A tyrosine stands out from an acid-rich helix of the target, a DUF6869 domain-containing protein from Microbulbifer, and the starting nanobody gathers several side chains around its ring. Structures and binding outcomes here all come from computational prediction, with nothing measured in an assay.

Target: MWEFESGDPRRDQYEWVEDIEYEFVYEKPNEALDLILTIMNFSQSNAIKEVLAAGPLEQVLAQHGPKIIERVERLAQEDEKFAGLLGGVWKNSMASDVWVRVQNVWDRSGWDGNA

Starting nanobody: EVQLLESGGGLVQAGDSLRLSCAASGRTSSISRMGWFRQAPGKEREFVAAISLTRGKTYYADSVKGRFTISRDNAKNTVYLQMNSLKPEDTAIYYCAARFALRGRSGGNYTFVDYWGQGTQVTVSS

Computed backbone of the complex, before any changes:
């Protein structure tokens, strides 16, 4: 169900996500991933974790999956925090082979059990 | 549901200008941003430009910065892409896209929904 309408103050809390997406994700996918890791490591907020997964991380995989999937796999295997963040990603428009590889390395604990 | 109607494509020569339009109709009050992507034959779709409808901030791919300008009509749900100094490498099908922010999280998943236009062809001859 849609819960945000025009003028809703909660829409403004996502403006930093737009900046990351348009300034990094589409043209600088490895720099986007560096920034995602930086934000992940400095934040203790579940809200930021959820937005980071559903926003820039999901988008960089959707837009540039084949280019970055090997790095994503290594990060998830070496860093439990990143594997957990990756667990919040949905398929979106990802290539099917990228999606399978994501699912092989992610940690879904702490996210909904039925996604 | 949202419908996106693109117009303004055509055949031009290098150095020419074109202006693309994208009119949104239907359930438009929840659109948070609109933008343009393009796809050349045999290539992946790539980002061109976007505008945040909540903040008015504009974003551009590096390859079009300084040449293309995205804008919106305050009175209509229409965005424009002014394309100046066109080059043959700008040849592509240009797609309008609109993005909605879905449901705020309350222990659940967060997601985005995209709507796409049919595309309009831009061809720049050398």
């Amino acid at each position: 169900m849609w819960e945000f309408e025009s003028g809703d103050p909660r829409r403004d809390q996502y403006e930093w996500v737009e900046d990351i997406e348009y300034e990094f994700v589409y043209e600088k996918p490895n720099e986007a991933l560096d920034l995602i890791l930086t934000i992940m490591n400095f934040s203790q907020s579940n809200a930021i974790k959820e937005v980071l997964a559903a926003g820039p991380l999901e988008q960089v995989l959707a837009q540039h999956g084949p280019k970055i999937i090997e790095r994503v796999e290594r990060l998830a295997q070496e860093d439990e925090k990143f594997a957990g963040l990756l667990g919040g990603v949905w398929k979106n428009s990802m290539a099917s082979d990228v999606w399978v590889r994501v699912q092989n390395v992610w940690d879904r604990s702490g996210w909904d059990g039925n996604a | 549901e949202v419908q996106l109607l693109e117009s303004g494509g055509g055949l031009v020569q290098a150095g020419d200008s074109l202006r693309l339009s994208c009119a949104a109709s239907g359930r438009t009050s929840s659109i948070s941003r609109m933008g343009w992507f393009r796809q050349a034959p045999g290539k992946e779709r790539e980002f061109v430009a976007a505008i945040s409808l909540t903040r008015g901030k504009t974003y551009y791919a590096d390859s079009v910065k300084g040449r293309f300008t995205i804008s919106r009509d305050n009175a209509k749900n229409t965005v424009y892409l002014q394309m100046n100094s066109l080059k043959p490498e700008d040849t592509a099908i240009y797609y309008c896209a609109a993005r909605f922010a879905l449901r705020g999280r309350s222990g659940g998943n967060y997601t985005f929904v995209d709507y796409w236009g049919q595309g309009t062809q831009v061809t720049v001859s050398s």

Residues are numbered sequentially along each chain, not by an antibody scheme. That tyrosine is the target's Tyr22, met by binder Arg33, Phe47, Ala50 and Tyr59. The binder's CDR2 loop faces the target's Glu15, Glu18 and Asp19, while CDR3 reaches Tyr14, Ala54, Gly55 and Trp90. Each trial mutates the reference, meaning the best design so far, and is compared with it.

## Trial 1: positions 103 and 111

Two CDR3 residues change: Arg103 to Gln and Thr111 to Ile. Arg103 has no steady partner, and Thr111 rests on the target's Trp90. Set against the reference, the variant is predicted to be an equivalent binder. Gln103 grazes the target's Arg10 and Ile111 keeps the Trp90 contact, so the extra hydrophobicity seems to buy little. Neither mutation is kept.

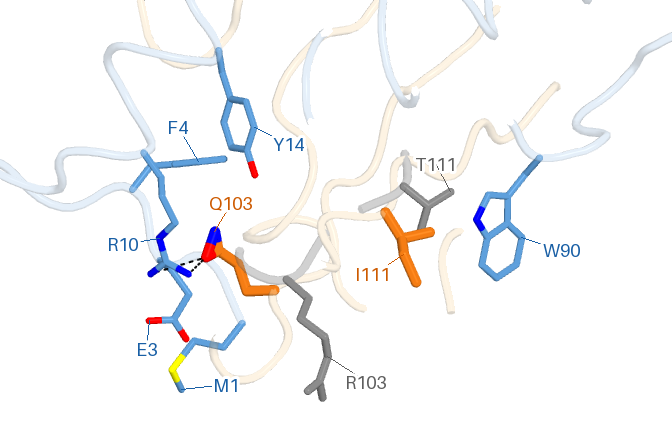
Arg103 to Gln and Thr111 to Ile near the target's Arg10 and Trp90, with old side chains gray, new ones orange and target residues blue. Each close-up shows one of several predicted models, with close polar atoms joined by dashes; only those that persist from model to model count as bonds in the text.

## Trial 2: position 109

Asn109 to Leu replaces a CDR3 residue with no lasting target contact. In the model, this form grips the target just as tightly. Leucine lies against the target's Trp111, but binder Arg99 loses its hydrogen bond to the target's Gln59, perhaps offsetting the gain. The reference stands.

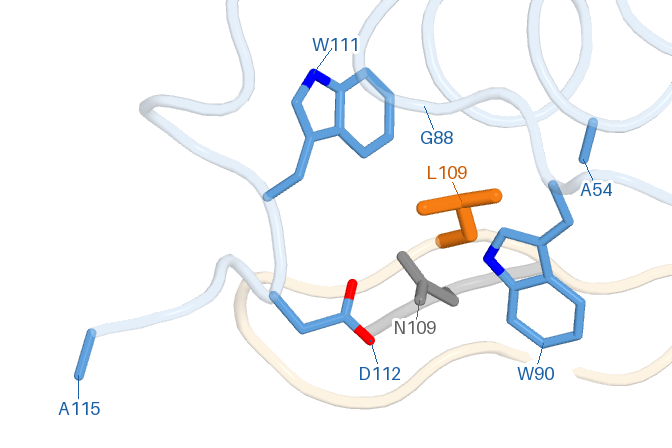
Asn109 to Leu beside the target's Trp90 and Trp111.

## Trial 3: positions 50 and 100

Ala50 to Leu in CDR2 comes with Phe100 to Asn in CDR3. Ala50 touches the target's Tyr22, while Phe100 has no regular partner. The prediction flags the pair as probably looser than the reference, and it is dropped. No reliable binding arrangement emerges. Leucine may crowd Tyr22, or the phenylalanine may have supported its own loop.

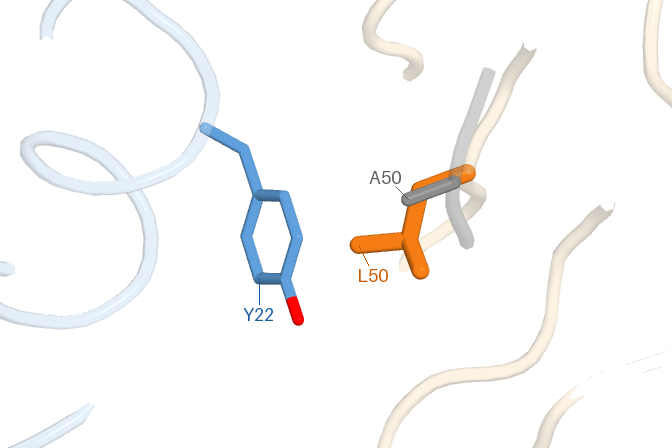
Ala50 to Leu next to the target's Tyr22.

## Trial 4: positions 110 and 112

Tyr110 to Ile and Phe112 to Ser replace CDR3 rings that contact the target's Tyr14 and its Ala54 and Gly55, respectively. This variant is a weaker predicted binder and is set aside. The model cannot place it with confidence. Small target residues leave room for a large ring to lie close, which serine could not imitate, though either mutation may be responsible.

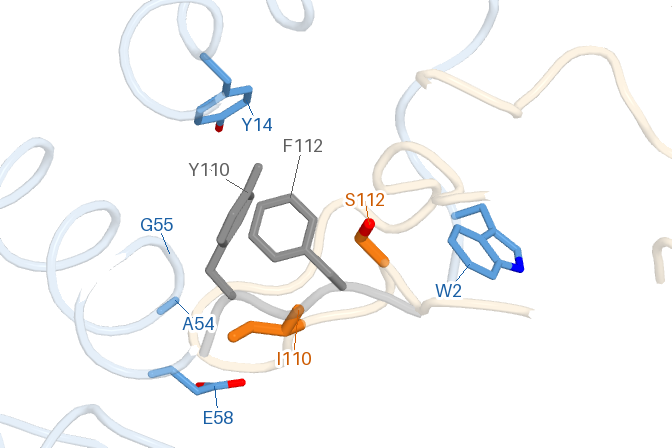
Tyr110 to Ile and Phe112 to Ser, laid onto the earlier pose, with the target's Tyr14, Ala54 and Gly55.

## Trial 5: positions 57 and 109

The mutations are Lys57 to His and Asn109 to Trp. Lys57, in CDR2, forms a salt bridge with the target's Asp19; Asn109 has no steady contact. This form is expected to grip far less tightly, and its placement is uncertain. Mostly uncharged histidine would be a poor substitute in the salt bridge, but the bulky tryptophan could also interfere. Both are discarded.

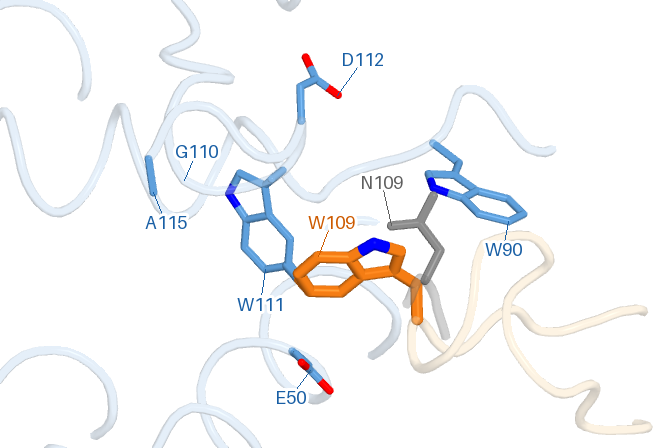
Asn109 to Trp near the target's Glu50, Trp90 and Trp111.

## Trial 6: positions 104 and 111

Gly104 to Pro alters a CDR3 residue that holds no target contact, and Thr111 to Val alters the one on the target's Trp90. The predicted binding is probably indistinguishable from that of the reference, which stays. Proline finds no partner, and valine, shaped much like threonine, simply preserves the Trp90 contact.

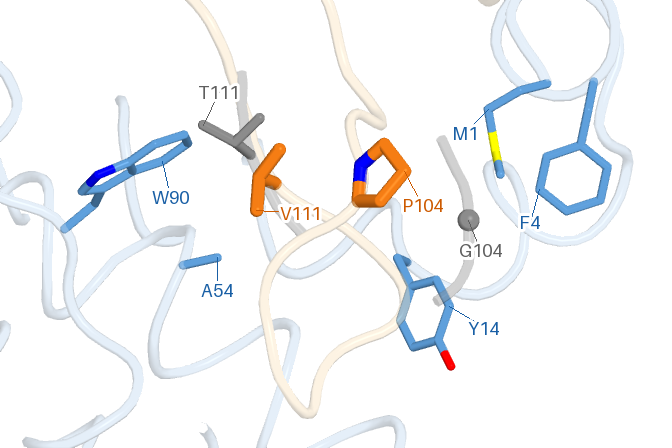
Thr111 to Val and Gly104 to Pro, with the target's Met1, Ala54 and Trp90.

## Trial 7: position 54

Thr54 to Val swaps a hydroxyl for a methyl where CDR2 meets the target's Arg11. The variant is computed to be an equivalent binder and is not adopted. Valine still touches Arg11, suggesting that the hydroxyl is dispensable. Elsewhere, binder Asp114 takes over Arg99's hydrogen bond to the target's Gln59, and binder Asp62 loses one to Glu27.

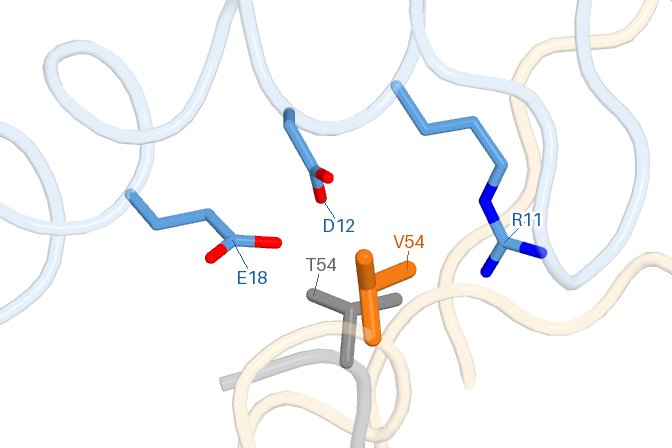
Thr54 to Val near the target's Arg11, Asp12 and Glu18.

## Trial 8: positions 109 and 114

Asn109 to Arg and Asp114 to Thr change two CDR3 residues without steady partners. This form is predicted to grip more tightly, and it becomes the reference. The binder shifts, and Arg109 lies against the target's Trp2, Trp90 and Trp111 and hydrogen-bonds to the Gly88 backbone, despite the target's Arg108 nearby. Arginine's flat, charged tip suits aromatic rings. Thr114 makes no stable contact, but removing a negative charge could also help against this acidic target, so the credit cannot be assigned.

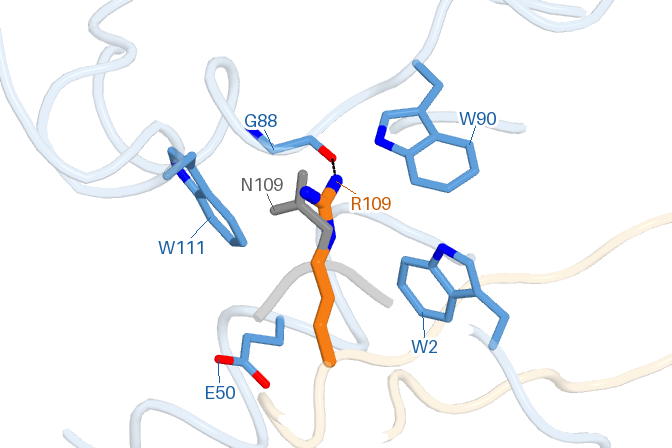
Asn109 to Arg among the target's Trp2, Gly88, Trp90 and Trp111, with the old binder laid onto the new pose.

## Trial 9: position 33

Arg33 to Ser shortens a CDR1 side chain that touches the target's Glu18 and Tyr22 and forms a salt bridge with Glu21. The model flags it as probably tighter than the reference, and it is carried forward. Serine touches Tyr22 and hydrogen-bonds to it, while binder Ala101 gains contact with the target's Phe4. A small polar residue apparently fits here better than a long charged one, even at the cost of a salt bridge.

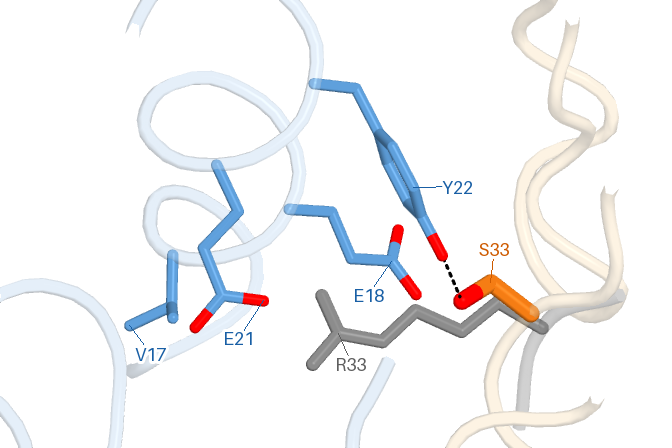
Arg33 to Ser beside the target's Glu18, Glu21 and Tyr22.

## Trial 10: positions 33 and 112

Ser33 to Arg is paired with Phe112 to Val. Ser33 bonds to the target's Tyr22, and Phe112 covers its Val51, Ala54 and Gly55. Against the reference, the variant is a weaker predicted binder and is dropped. The pose moves, Arg33 regains the Glu21 salt bridge, and Val112 only brushes Ala54. Trial 9 suggests that the arginine costs something, and losing the ring may add to that.

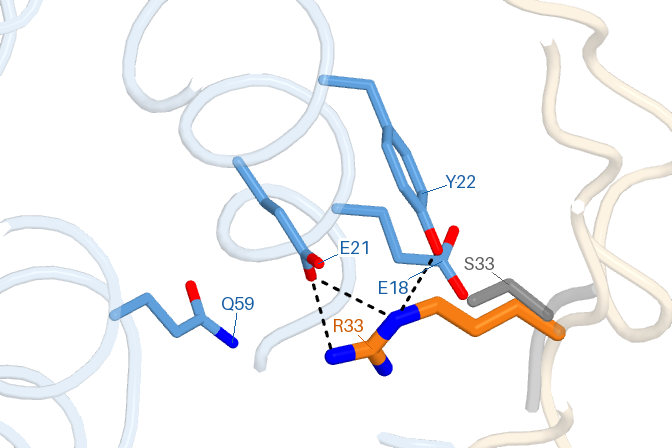
Ser33 to Arg with the target's Glu18, Glu21 and Tyr22.

## Trial 11: positions 50 and 109

Here the mutations are Ala50 to Trp and Arg109 to His. Ala50 touches the target's Tyr22; Arg109 now contacts its Trp111 and forms a salt bridge with its Asp112. The modelled grip is less tight, so the reference stands. Trp50 touches Tyr22, but binder Ser33 loses its hold on that ring, which hints at crowding. His109 contacts the target's Glu50 and Trp111 without the salt bridge, another possible cost.

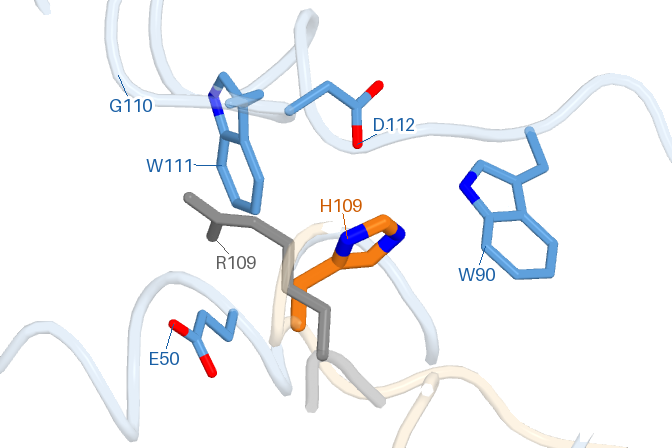
Arg109 to His near the target's Glu50, Trp111 and Asp112.

## Trial 12: positions 59 and 110

Tyr59 to Asp comes with Tyr110 to Leu. Tyr59, in CDR2, lies across the target's Asp19, Tyr22 and Glu23 and hydrogen-bonds to Asp19; Tyr110 now touches its Phe4 and Val51. The pair is predicted to be probably far looser, with no dependable pose, and is discarded. Aspartate would bring negative charge among the target's acids, although losing the ring at 110 may matter too.

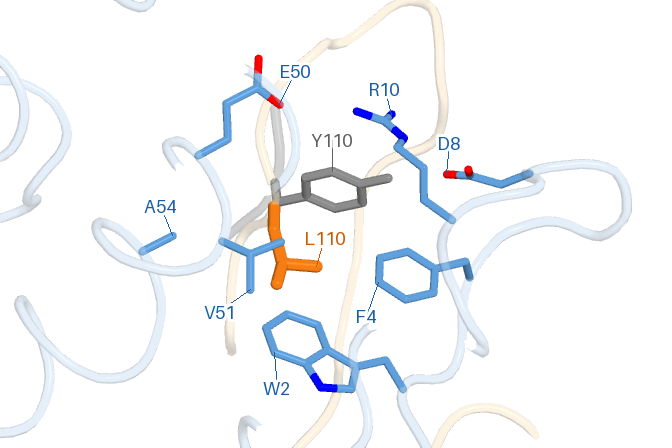
Tyr110 to Leu, laid onto the earlier pose, with the target's Phe4 and Val51.

## Trial 13: positions 29 and 105

Ser29 to Ala in CDR1 and Arg105 to Asn in CDR3 affect residues with no consistent target contact. The variant is an equivalent binder in the prediction and is not kept. Neither replacement finds a partner, which may explain the tie, though the pose shifts and binder Ala101 trades the target's Phe4 for Tyr14.

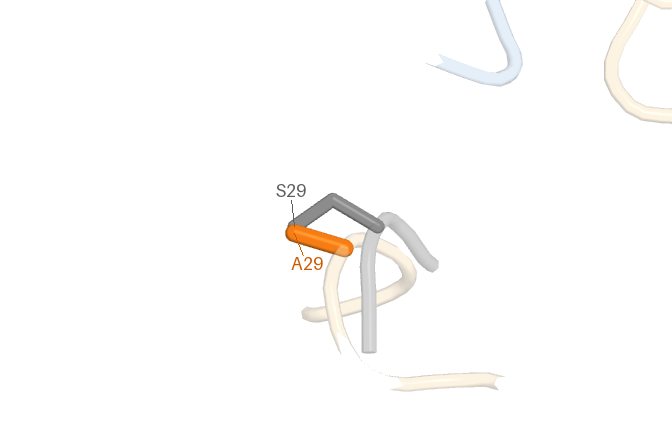
Ser29 to Ala, with no target residue close enough to be drawn.

## Trial 14: positions 104 and 111

Gly104 to His and Thr111 to Arg enlarge two CDR3 residues. Gly104 lacks a steady partner, and Thr111 now only skims the target's Ala54. This form is predicted to grip more tightly and becomes the reference. His104 touches the target's Met1 and Trp2 and hydrogen-bonds to the Met1 backbone. Arg111 contacts the target's Trp2, Ala54 and Trp90, forms a salt bridge with Glu58 and hydrogen-bonds to the Gly88 backbone. Reach and polar groups plausibly supply what proline at 104 and isoleucine or valine at 111 did not, though neither mutation is tested alone.

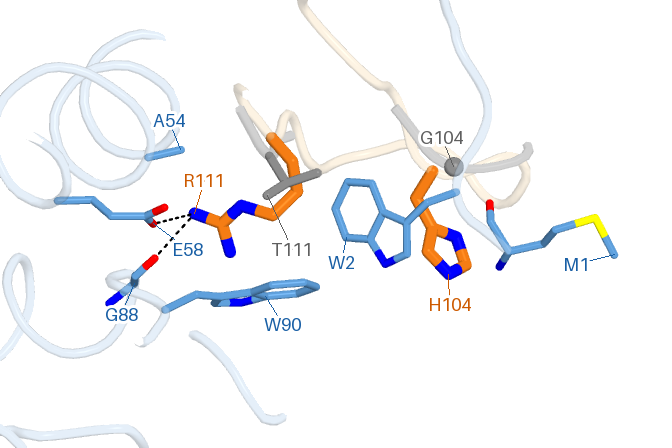
Thr111 to Arg and Gly104 to His among the target's Met1, Trp2, Glu58 and Trp90.

## Trial 15: positions 32 and 54

Ser32 to Asn in CDR1 accompanies Thr54 to Arg. Ser32 grazes the target's Glu18, while Thr54 touches its Arg11 and now hydrogen-bonds to Glu15. The model flags the pair as probably indistinguishable from the reference, which stays. Asn32 makes only glancing contacts. Arg54 forms a salt bridge with the target's Asp12 but sits near Arg11's positive charge, and binder Arg111 loses some contacts, so gains and losses may cancel.

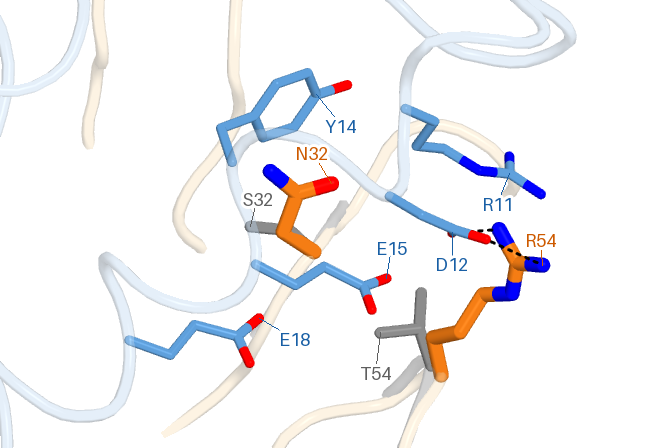
Thr54 to Arg and Ser32 to Asn near the target's Arg11, Asp12 and Glu18.

## Trial 16: position 59

Tyr59 to Lys replaces the ring that spans the target's Glu18, Asp19, Tyr22 and Glu23 and hydrogen-bonds to Asp19. The variant is a far weaker predicted binder and is dropped. Lysine touches Tyr22 and forms a salt bridge with Glu23, but leaves Glu18 and Asp19, and binder Ser52 and Arg55 lose their bonds to Glu18. Complementary charge apparently cannot replace a broad ring that may also steady its neighbours.

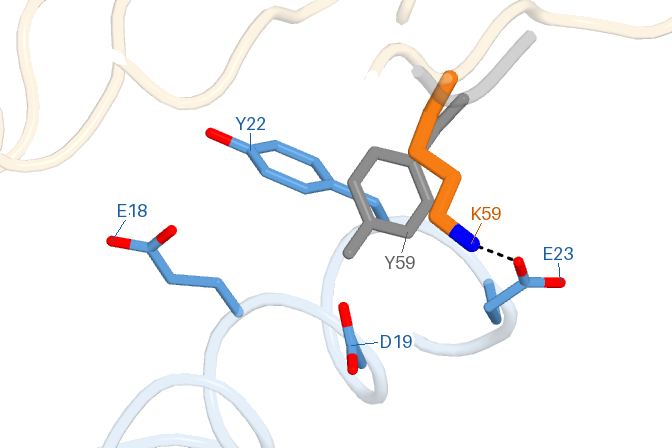
Tyr59 to Lys facing the target's Glu18, Asp19, Tyr22 and Glu23.

## Trial 17: position 54

Thr54 to Arg now comes alone, replacing the contacts with the target's Arg11 and Glu15. This form is computed to grip just as tightly and is not adopted. Arginine forms salt bridges with the target's Asp12 and Glu15, while binder His104 loses its hydrogen bond to Met1. With valine also neutral here, the position seems tolerant, perhaps because water competes for its polar contacts.

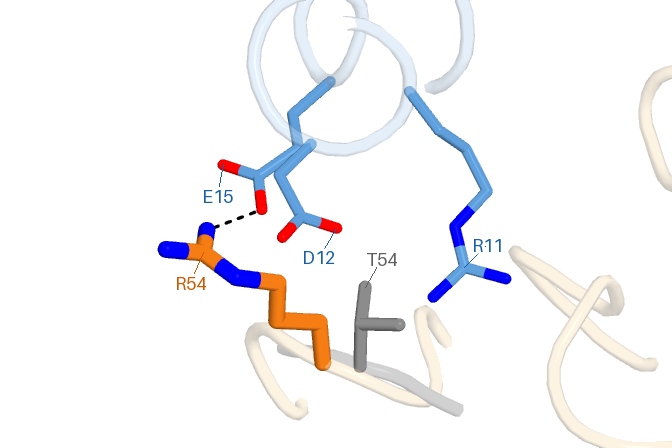
Thr54 to Arg with the target's Arg11, Asp12 and Glu15.

## Trial 18: positions 59 and 101

Tyr59 to Trp is combined with Ala101 to Lys. Tyr59 covers the target's Glu18, Asp19, Tyr22 and Glu23, and Ala101, in CDR3, touches its Tyr14. Predicted binding is probably indistinguishable from the reference, which stays. Trp59 covers the same residues without the Asp19 hydrogen bond. Lys101 forms a salt bridge with the target's Asp12 and a backbone hydrogen bond with Glu5. The ring at 59 seems to matter more than the hydroxyl, although Lys101 could be masking a loss.

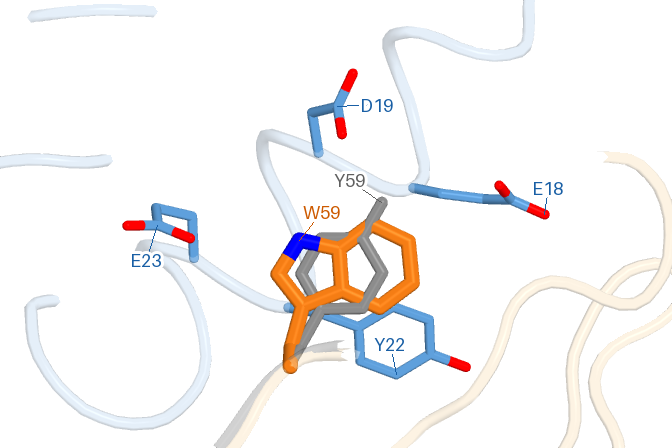
Tyr59 to Trp against the target's Glu18, Asp19, Tyr22 and Glu23.

## The best design and what the target wants

The best design comes from trial 14 and carries Arg33 to Ser, Gly104 to His, Asn109 to Arg, Thr111 to Arg and Asp114 to Thr. It is predicted to bind far better than the start, with a confidently modelled interface.

Final nanobody: EVQLLESGGGLVQAGDSLRLSCAASGRTSSISSMGWFRQAPGKEREFVAAISLTRGKTYYADSVKGRFTISRDNAKNTVYLQMNSLKPEDTAIYYCAARFALRHRSGGRYRFVTYWGQGTQVTVSS

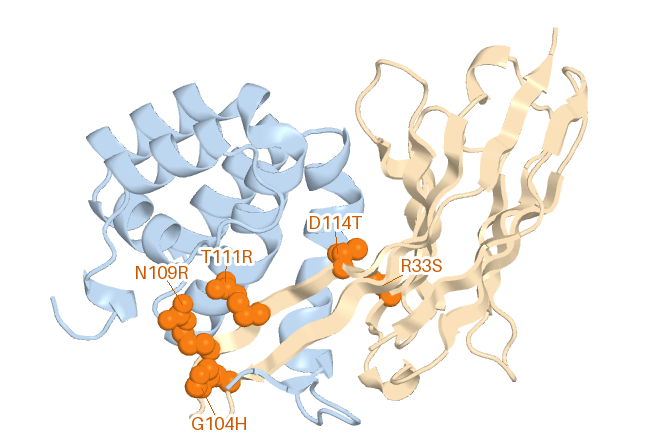
The final complex, with the target pale blue, the binder pale orange and side chains that differ from the start as orange spheres.

Along the target's acidic helix, the predictions favor an aromatic ring at binder position 59 and small residues beside the target's Tyr22: serine at 33 and probably alanine at 50. Framework Phe37 and Phe47 cover the target's Tyr26, while binder Arg55, Lys57 and Arg99 pair with the helix's acids.

In CDR3, the predictions favor long, positive side chains at 109 and 111 among the target's tryptophans, histidine at 104 by its N-terminus, and rings at 110 and 112 over Tyr14, Val51, Ala54 and Gly55. A neutral residue at 114 may help. These preferences rest on paired mutations, so they are less certain than those at 33 and 59.

The models argue against a charged residue replacing Tyr59 and, more tentatively, against bulk at 50 or stripping the CDR3 rings. Position 54 offers little to gain. Even on this acidic target, an extra salt bridge does not guarantee better predicted binding; the side chain must also fit.